A glutamate on a helix of the target, an HNH nuclease domain-containing protein, sits where all three binding loops of a designed nanobody meet. Every structure here is computed, and every gain or loss in binding is a prediction rather than a measurement.

The target sequence: MKYAKPKRINQVSKKRQEDNEIYKVIRQEFLSKEYNQKCFIEQCNKQATTIEHTRGRVGYADDWARENGITLFLDVRFWKPCCLEHNLELERNPELSKQYQLSRIHGGKKE

The starting nanobody: QVQLVESGGGLVQAGGSLRLSCAASGFTISHDPAHWYRQAPGKEREWVAAIGSGGSDIHYADSVKGRFTISRDNAKNTVYLQMNSLKPEDTAVYYCNVQELTPDNWVYSYWGQGTQVTVSA

Computed backbone of the complex, before any changes:
Amino acid sequence: MKYAKPKRINQVSKKRQEDNEIYKVIRQEFLSKEYNQKCFIEQCNKQATTIEHTRGRVGYADDWARENGITLFLDVRFWKPCCLEHNLELERNPELSKQYQLSRIHGGKKE
Amino acid sequence: QVQLVESGGGLVQAGGSLRLSCAASGFTISHDPAHWYRQAPGKEREWVAAIGSGGSDIHYADSVKGRFTISRDNAKNTVYLQMNSLKPEDTAVYYCNVQELTPDNWVYSYWGQGTQVTVSA
Repeated sequence: MKYAKPKRINQVSKKRQEDNEIYKVIRQEFLSKEYNQKCFIEQCNKQATTIEHTRGRVGYADDWARENGITLFLDVRFWKPCCLEHNLELERNPELSKQYQLSRIHGGKKE
Repeated sequence: QVQLVESGGGLVQAGGSLRLSCAASGFTISHDPAHWYRQAPGKEREWVAAIGSGGSDIHYADSVKGRFTISRDNAKNTVYLQMNSLKPEDTAVYYCNVQELTPDNWVYSYWGQGTQVTVSA
């Protein structure tokens, strides 16, 4: 054995596996809604094909979410419809992320 | 005004079957995904199954895959969970959950009061 890989590629927990299955269903429903067909970025005319997680994916938004086991990953209150191009750009562009008050680059901590 | 009511729970021998129903009133669930969760005494609530609004896009927890079948009848505003080959470990209160997604990015999460399922050895 030459080295141990980080846990990121190993077996996911039972809870995370369940959250991934829930995500697949809710993502499809979210992107199917008439009002979620366009990328949320101002003046973008592209079809939304993915989710921008505006508060990130880890932790909980509030006590209600924590008590109900709704991590930020599954907390639809903080989803926005997004095209692939802008979804990738928001990870690399802190000024664009700040403009939309996204926590990804500003390190929004969750309780 | 808005209500989800689970029914169909009870006491059953291991290997038996039960069919749970979740009837919605005060809103129409045909546009929303639905889920079943369960909670055994002293344990955290656990996801069991999910179904998309159209009756397809179905997913199960590994612990119930092949034994449980989620379905829905949008004309009856109802979600079902067919539970076969029941085991004592399936003993729990079963909850129906529906998440209504709104245009202003608000989510109304509806839960029933639950129905008890008890599987004896």

Numbering runs sequentially along each chain, with no antibody scheme. The glutamate is the target's E29, which the binder touches with P33 in CDR1, S53 in CDR2 and L101 in CDR3. Nearby, the binder's framework residue W47 lies across target E18, E21 and I22. Each candidate is compared with the baseline, the best design so far.

What happens with S53D in CDR2? Computed binding goes down sharply. The serine hydrogen-bonds to target E29 through both backbone and side chain, while the aspartate version has no reliable pose. A plausible reason is that a hydrogen-bond donor has given way to a negative charge, right beside another one.

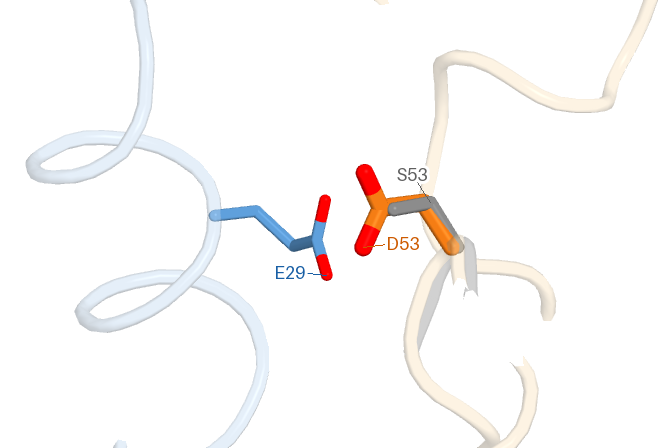
S53D laid onto the baseline pose near target E29, with the old side chain gray, the new one orange and the target blue. Each close-up shows one of several predicted models, with close polar atoms joined by dashes; a bond that most other predictions lack is treated as absent in the text.

How does the CDR2 pair S53K/H59N fare? The modelled interface deteriorates badly, and the binder cannot be placed with confidence. Lysine might seem a natural partner for target E29, but it is much longer than serine. The candidate also gives up H59, which hydrogen-bonds to target E21 and rests against K24 and V25. Either mutation could be responsible.

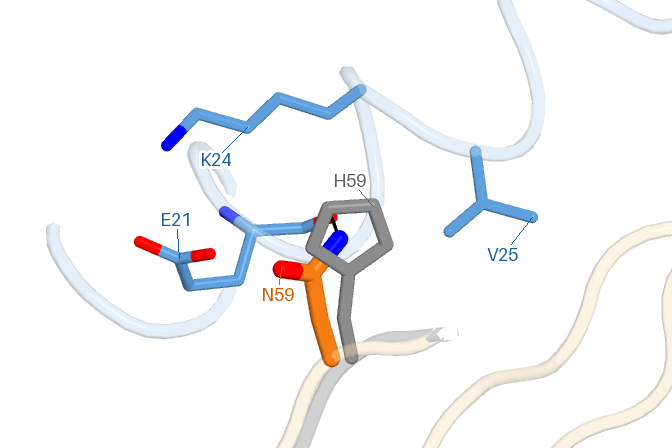
H59N with target E21, K24 and V25.

What does N105S do in CDR3? Computed binding stays about level, so the baseline is unchanged. The asparagine hydrogen-bonds to the backbone of target W79, whereas the shorter serine only grazes target R77, K80 and H106. New contacts elsewhere may compensate: binder W106 meets target H106, and binder W111 hydrogen-bonds to target N68.

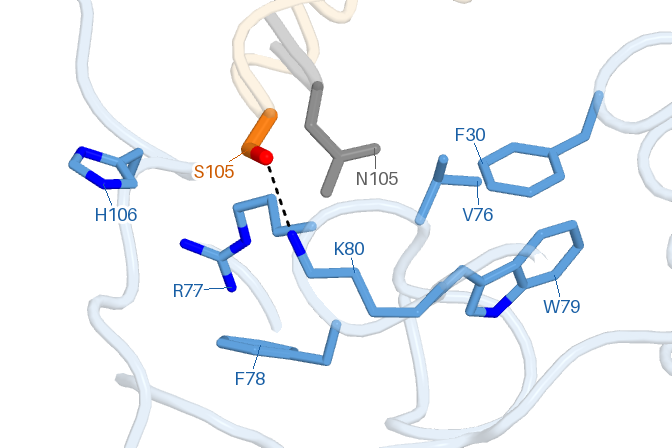
N105S with target residues including R77, W79, K80 and H106.

And T102A/P103F, in the same loop? Computed binding drops steeply. In the baseline, P103 sits against target Y35 and T102 brushes it. Phenylalanine could in principle stack on a tyrosine, but no dependable pose emerges. Proline's rigid ring may help shape the loop, although its loss cannot be separated from the threonine's.

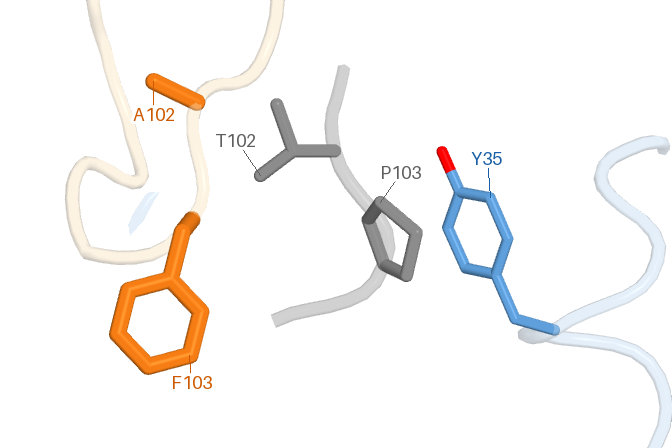
T102A/P103F laid onto the baseline pose beside target Y35.

What comes of D32Q/S109E, in CDR1 and CDR3? The modelled interface deteriorates severely. Neither original residue has a steady contact with the target, and the candidate's placement is uncertain, so the contacts do not explain the loss.

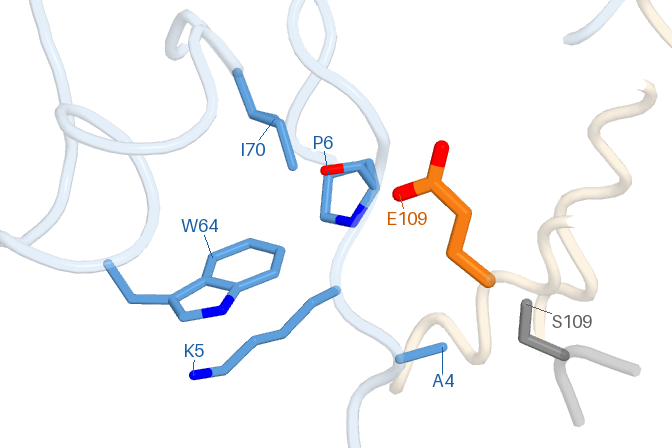
S109E with target A4, K5, P6, W64 and I70.

Where does S53G/N105D lead? Computed binding goes far down, with no trustworthy pose. Glycine removes the CDR2 hydroxyl that bonds to target E29. In CDR3, aspartate keeps asparagine's shape, but its side chain cannot donate a hydrogen bond to the backbone at target W79. Losing donors in both loops is a reasonable explanation.

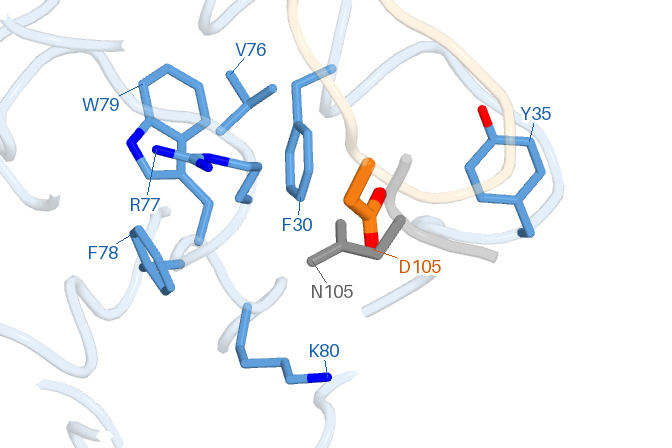
N105D with target residues including V76, R77, W79 and K80.

What about P103L/V107T in CDR3? The modelled interface deteriorates greatly and the pose becomes uncertain. Leucine replaces the proline lying on target Y35, while threonine puts a hydroxyl where valine offers a methyl group to target V76. A looser loop, a poorer nonpolar match or both could account for this.

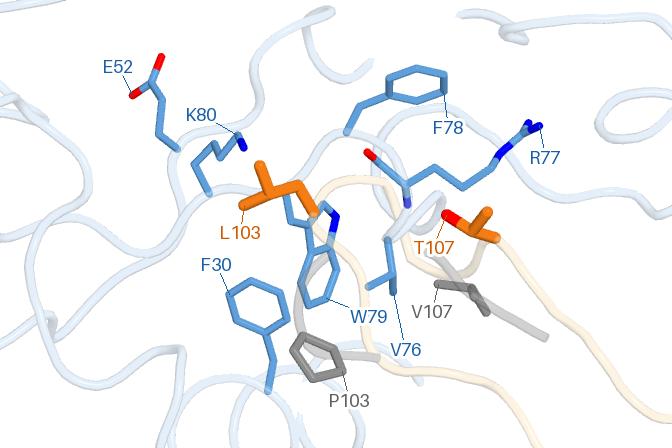
P103L/V107T laid onto the baseline pose, with target residues including F30, V76 and W79.

How does the design respond to P33A/P103D? Computed binding goes down, though less drastically than in the earlier losses. These prolines rest on target E29 and Y35 respectively, and their replacements cannot be reliably located. Both mutations free the backbone and remove nonpolar surface, either of which may weaken the predicted fit.

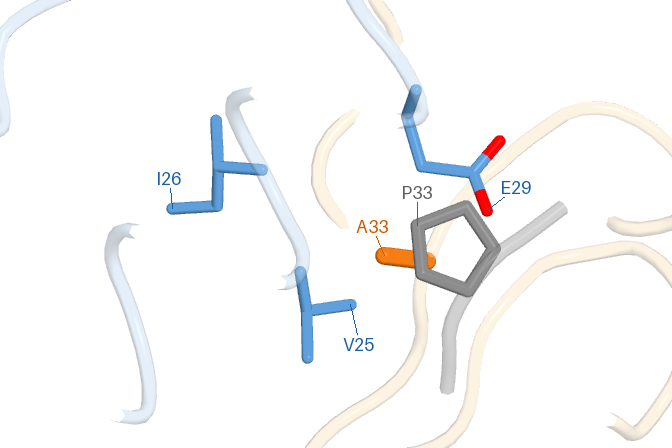
P33A with target V25, I26 and E29.

What if leucine enters both CDR1 and CDR2, as P33L/S53L? Computed binding falls a long way, and no convincing pose remains. Both original residues touch target E29, and a leucine side chain cannot reproduce the serine's hydrogen bond. Every candidate so far that replaces S53 does poorly, which casts suspicion on S53L without clearing P33L.

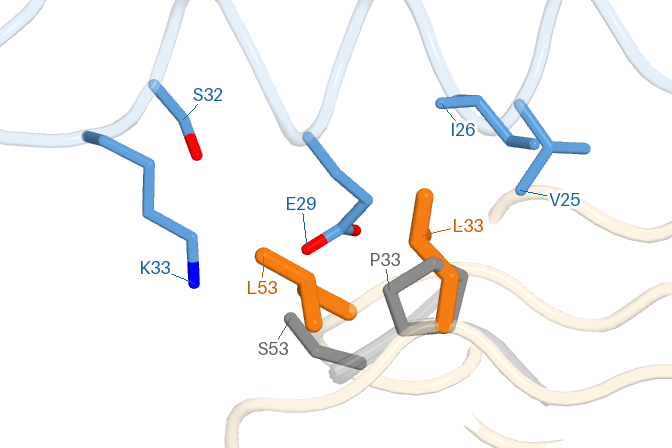
P33L/S53L laid onto the baseline pose near target V25, I26, E29, S32 and K33.

What is the effect of D57N in CDR2? Computed binding goes up, and this candidate becomes the baseline. The aspartate simply leans on target V25. Asparagine keeps that contact, adds packing against Q28, and hydrogen-bonds to both Q28 and the backbone of target K24. The two side chains are almost the same size, so the gain probably comes from exchanging a negative charge for a neutral amide that can donate hydrogen bonds.

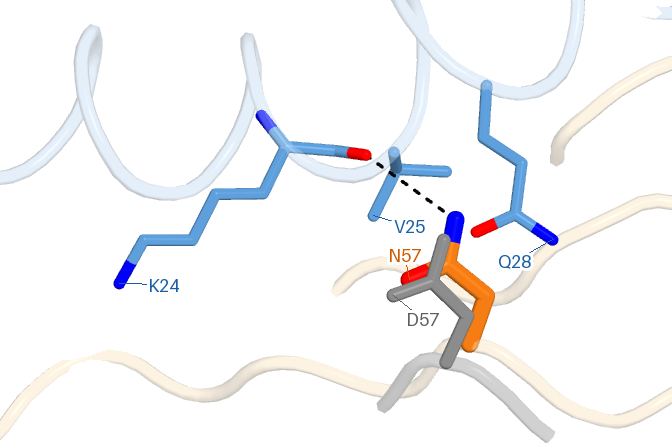
D57N with target K24, V25 and Q28.

With N57 in place, what does P33I/S109F bring? The modelled interface improves, and both mutations are carried forward. In CDR1, isoleucine keeps proline's contact with target E29 and also reaches I26, which binder Q99 now touches too. In CDR3, serine only skims target W64, while phenylalanine settles against both W64 and I70.

Binder N57 loses its hydrogen bonds to target K24 and Q28 in this model, though it bonds to the backbone of V25. The added hydrophobic packing seems to outweigh any cost, but neither mutation can be credited alone.

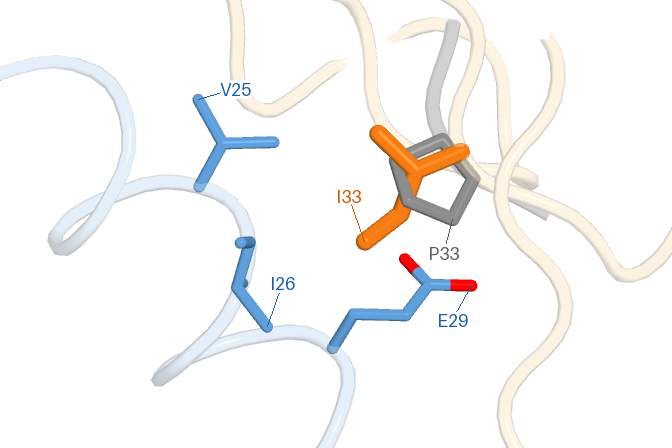
P33I with target V25, I26 and E29.

How does L101M play out in CDR3? Computed binding is essentially unchanged, and leucine stays. It nestles among target E29, F30, K33 and V76, with a backbone hydrogen bond to Y35. Methionine keeps E29, F30 and V76 and picks up I26, but loses K33 and the Y35 bond. This looks like an even trade between hydrophobic side chains of similar size.

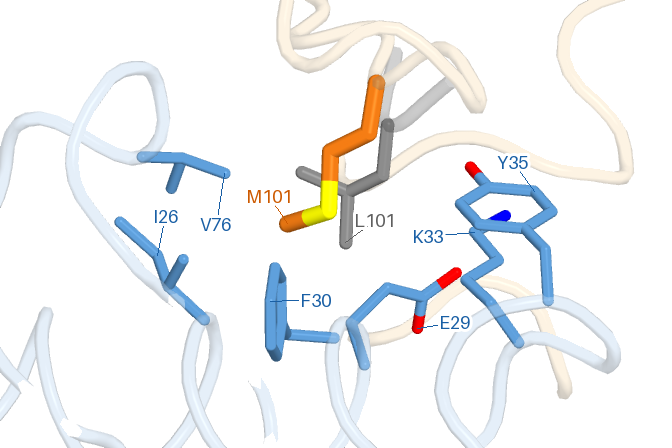
L101M with target I26, E29, F30, K33, Y35 and V76.

And L101D/N105V, also in CDR3? The modelled interface deteriorates sharply, leaving no credible pose. Aspartate would bring a charge against the target's nonpolar F30 and V76. Valine lacks the amide of N105, which in this baseline hydrogen-bonds to the target backbone at V76, R77 and W79. Both look like chemical mismatches, and their separate costs are unknown.

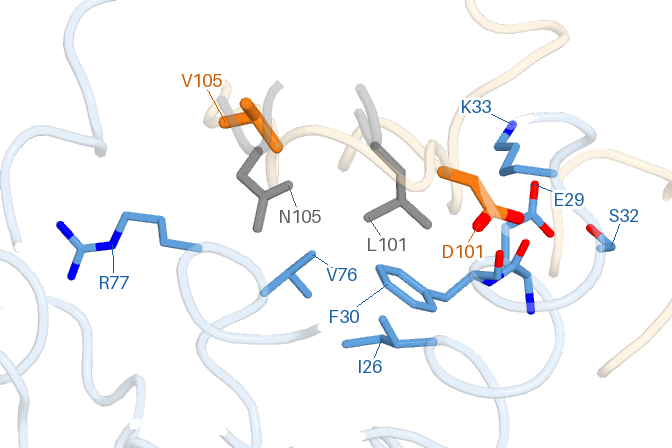
L101D/N105V laid onto the baseline pose, with target residues including E29, F30, V76 and R77.

What follows from Y108F, which removes a hydroxyl from CDR3? Computed binding holds roughly steady, and the baseline keeps its tyrosine. Neither ring makes a lasting contact with the target, so the hydroxyl appears to matter little at this interface.

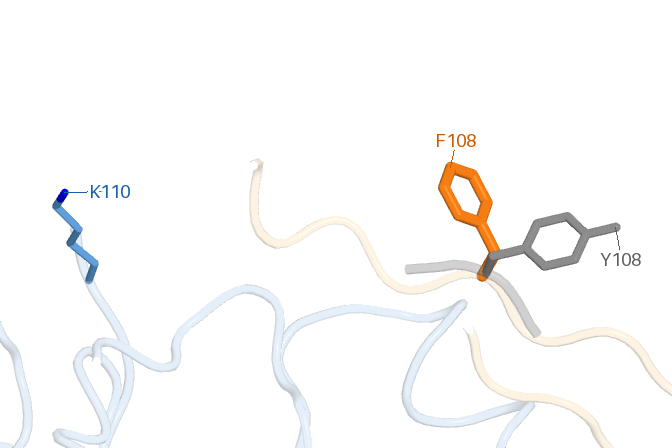
Y108F with target K110.

How does G52E/N57D turn out in CDR2? Computed binding goes down heavily, and the binder's position is unresolved. G52 lies just within reach of target V25 and E29, so glutamate there could crowd the helix and repel E29. The other mutation undoes the earlier favorable change, removing the asparagine that engages target V25 and Q28.

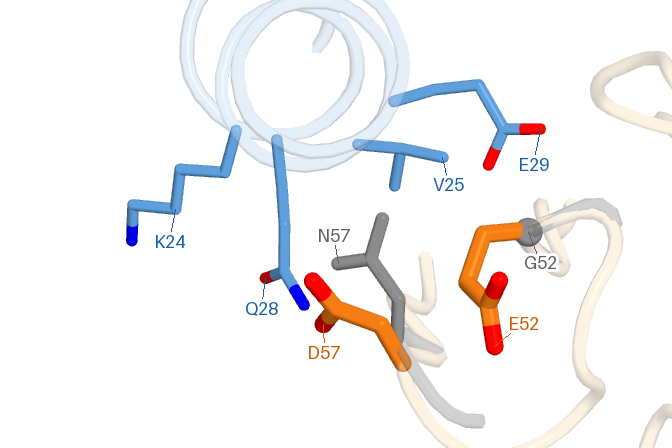
G52E/N57D laid onto the baseline pose near target K24, V25, Q28 and E29.

What does the CDR3 pair T102L/W106R do? The modelled interface improves, and both mutations join the baseline. Their own contacts do not explain why: leucine, like threonine, only brushes target Y35, and neither residue at binder position 106 touches the target steadily.

The differences lie elsewhere. Binder R45 gains a hydrogen bond to the backbone of target E67, and binder N105 gains one to target K80 while losing its bond to the R77 backbone. Binder H31 and L101 both let go of target K33. The nanobody may be sitting a little differently, under the influence of either mutation or both.

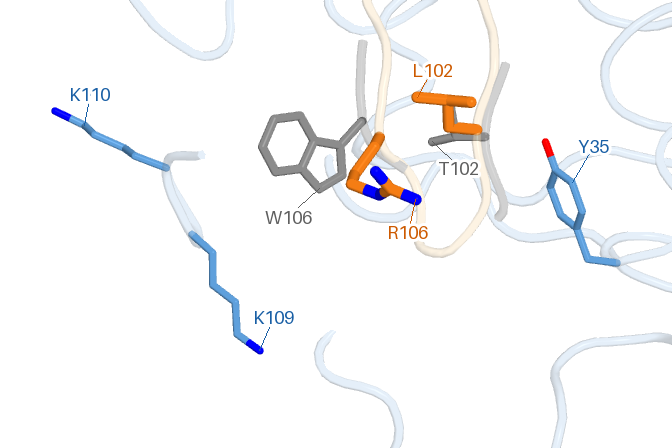
T102L/W106R with target Y35, K109 and K110.

The best design overall is P33I/D57N/T102L/W106R/S109F. Its computed binding is far above that of the starting nanobody, and its interface is predicted with confidence.

Its sequence: QVQLVESGGGLVQAGGSLRLSCAASGFTISHDIAHWYRQAPGKEREWVAAIGSGGSNIHYADSVKGRFTISRDNAKNTVYLQMNSLKPEDTAVYYCNVQELLPDNRVYFYWGQGTQVTVSA

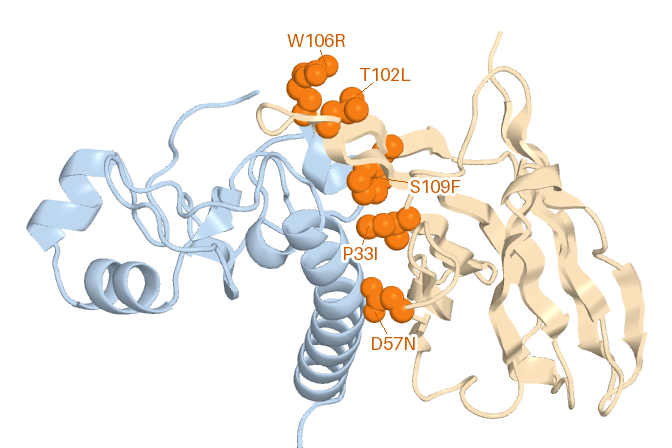
The final complex, with the target pale blue, the binder pale orange and the side chains that differ from the start as orange spheres.

So what does this target want from a binder? Along the helix carrying E29, the predictions favor hydrogen-bonding side chains: serine at binder position 53 for target E29, asparagine at 57 for the region of V25 and Q28, and the retained histidine at 59 for E21. Single mutations support the choices at 53 and 57. Asparagine at 105 suits the target backbone around W79, though serine does about as well.

Around these polar contacts, the models favor hydrophobic packing. That means leucine or methionine at binder position 101 against target F30 and V76, proline at 103 on Y35, and valine at 107 on V76, with the untested W47 and A50 covering the helix. Isoleucine at 33, reaching target I26, and phenylalanine at 109, against W64 and I70, are supported as a pair. So are L102 and R106, for less evident reasons.

The predictions argue against acidic side chains in the part of CDR2 that faces the helix. With less certainty, because the mutations come in pairs, they also argue against replacing P103 and against putting charged or polar groups at binder positions 101 and 107, where the target offers a nonpolar surface.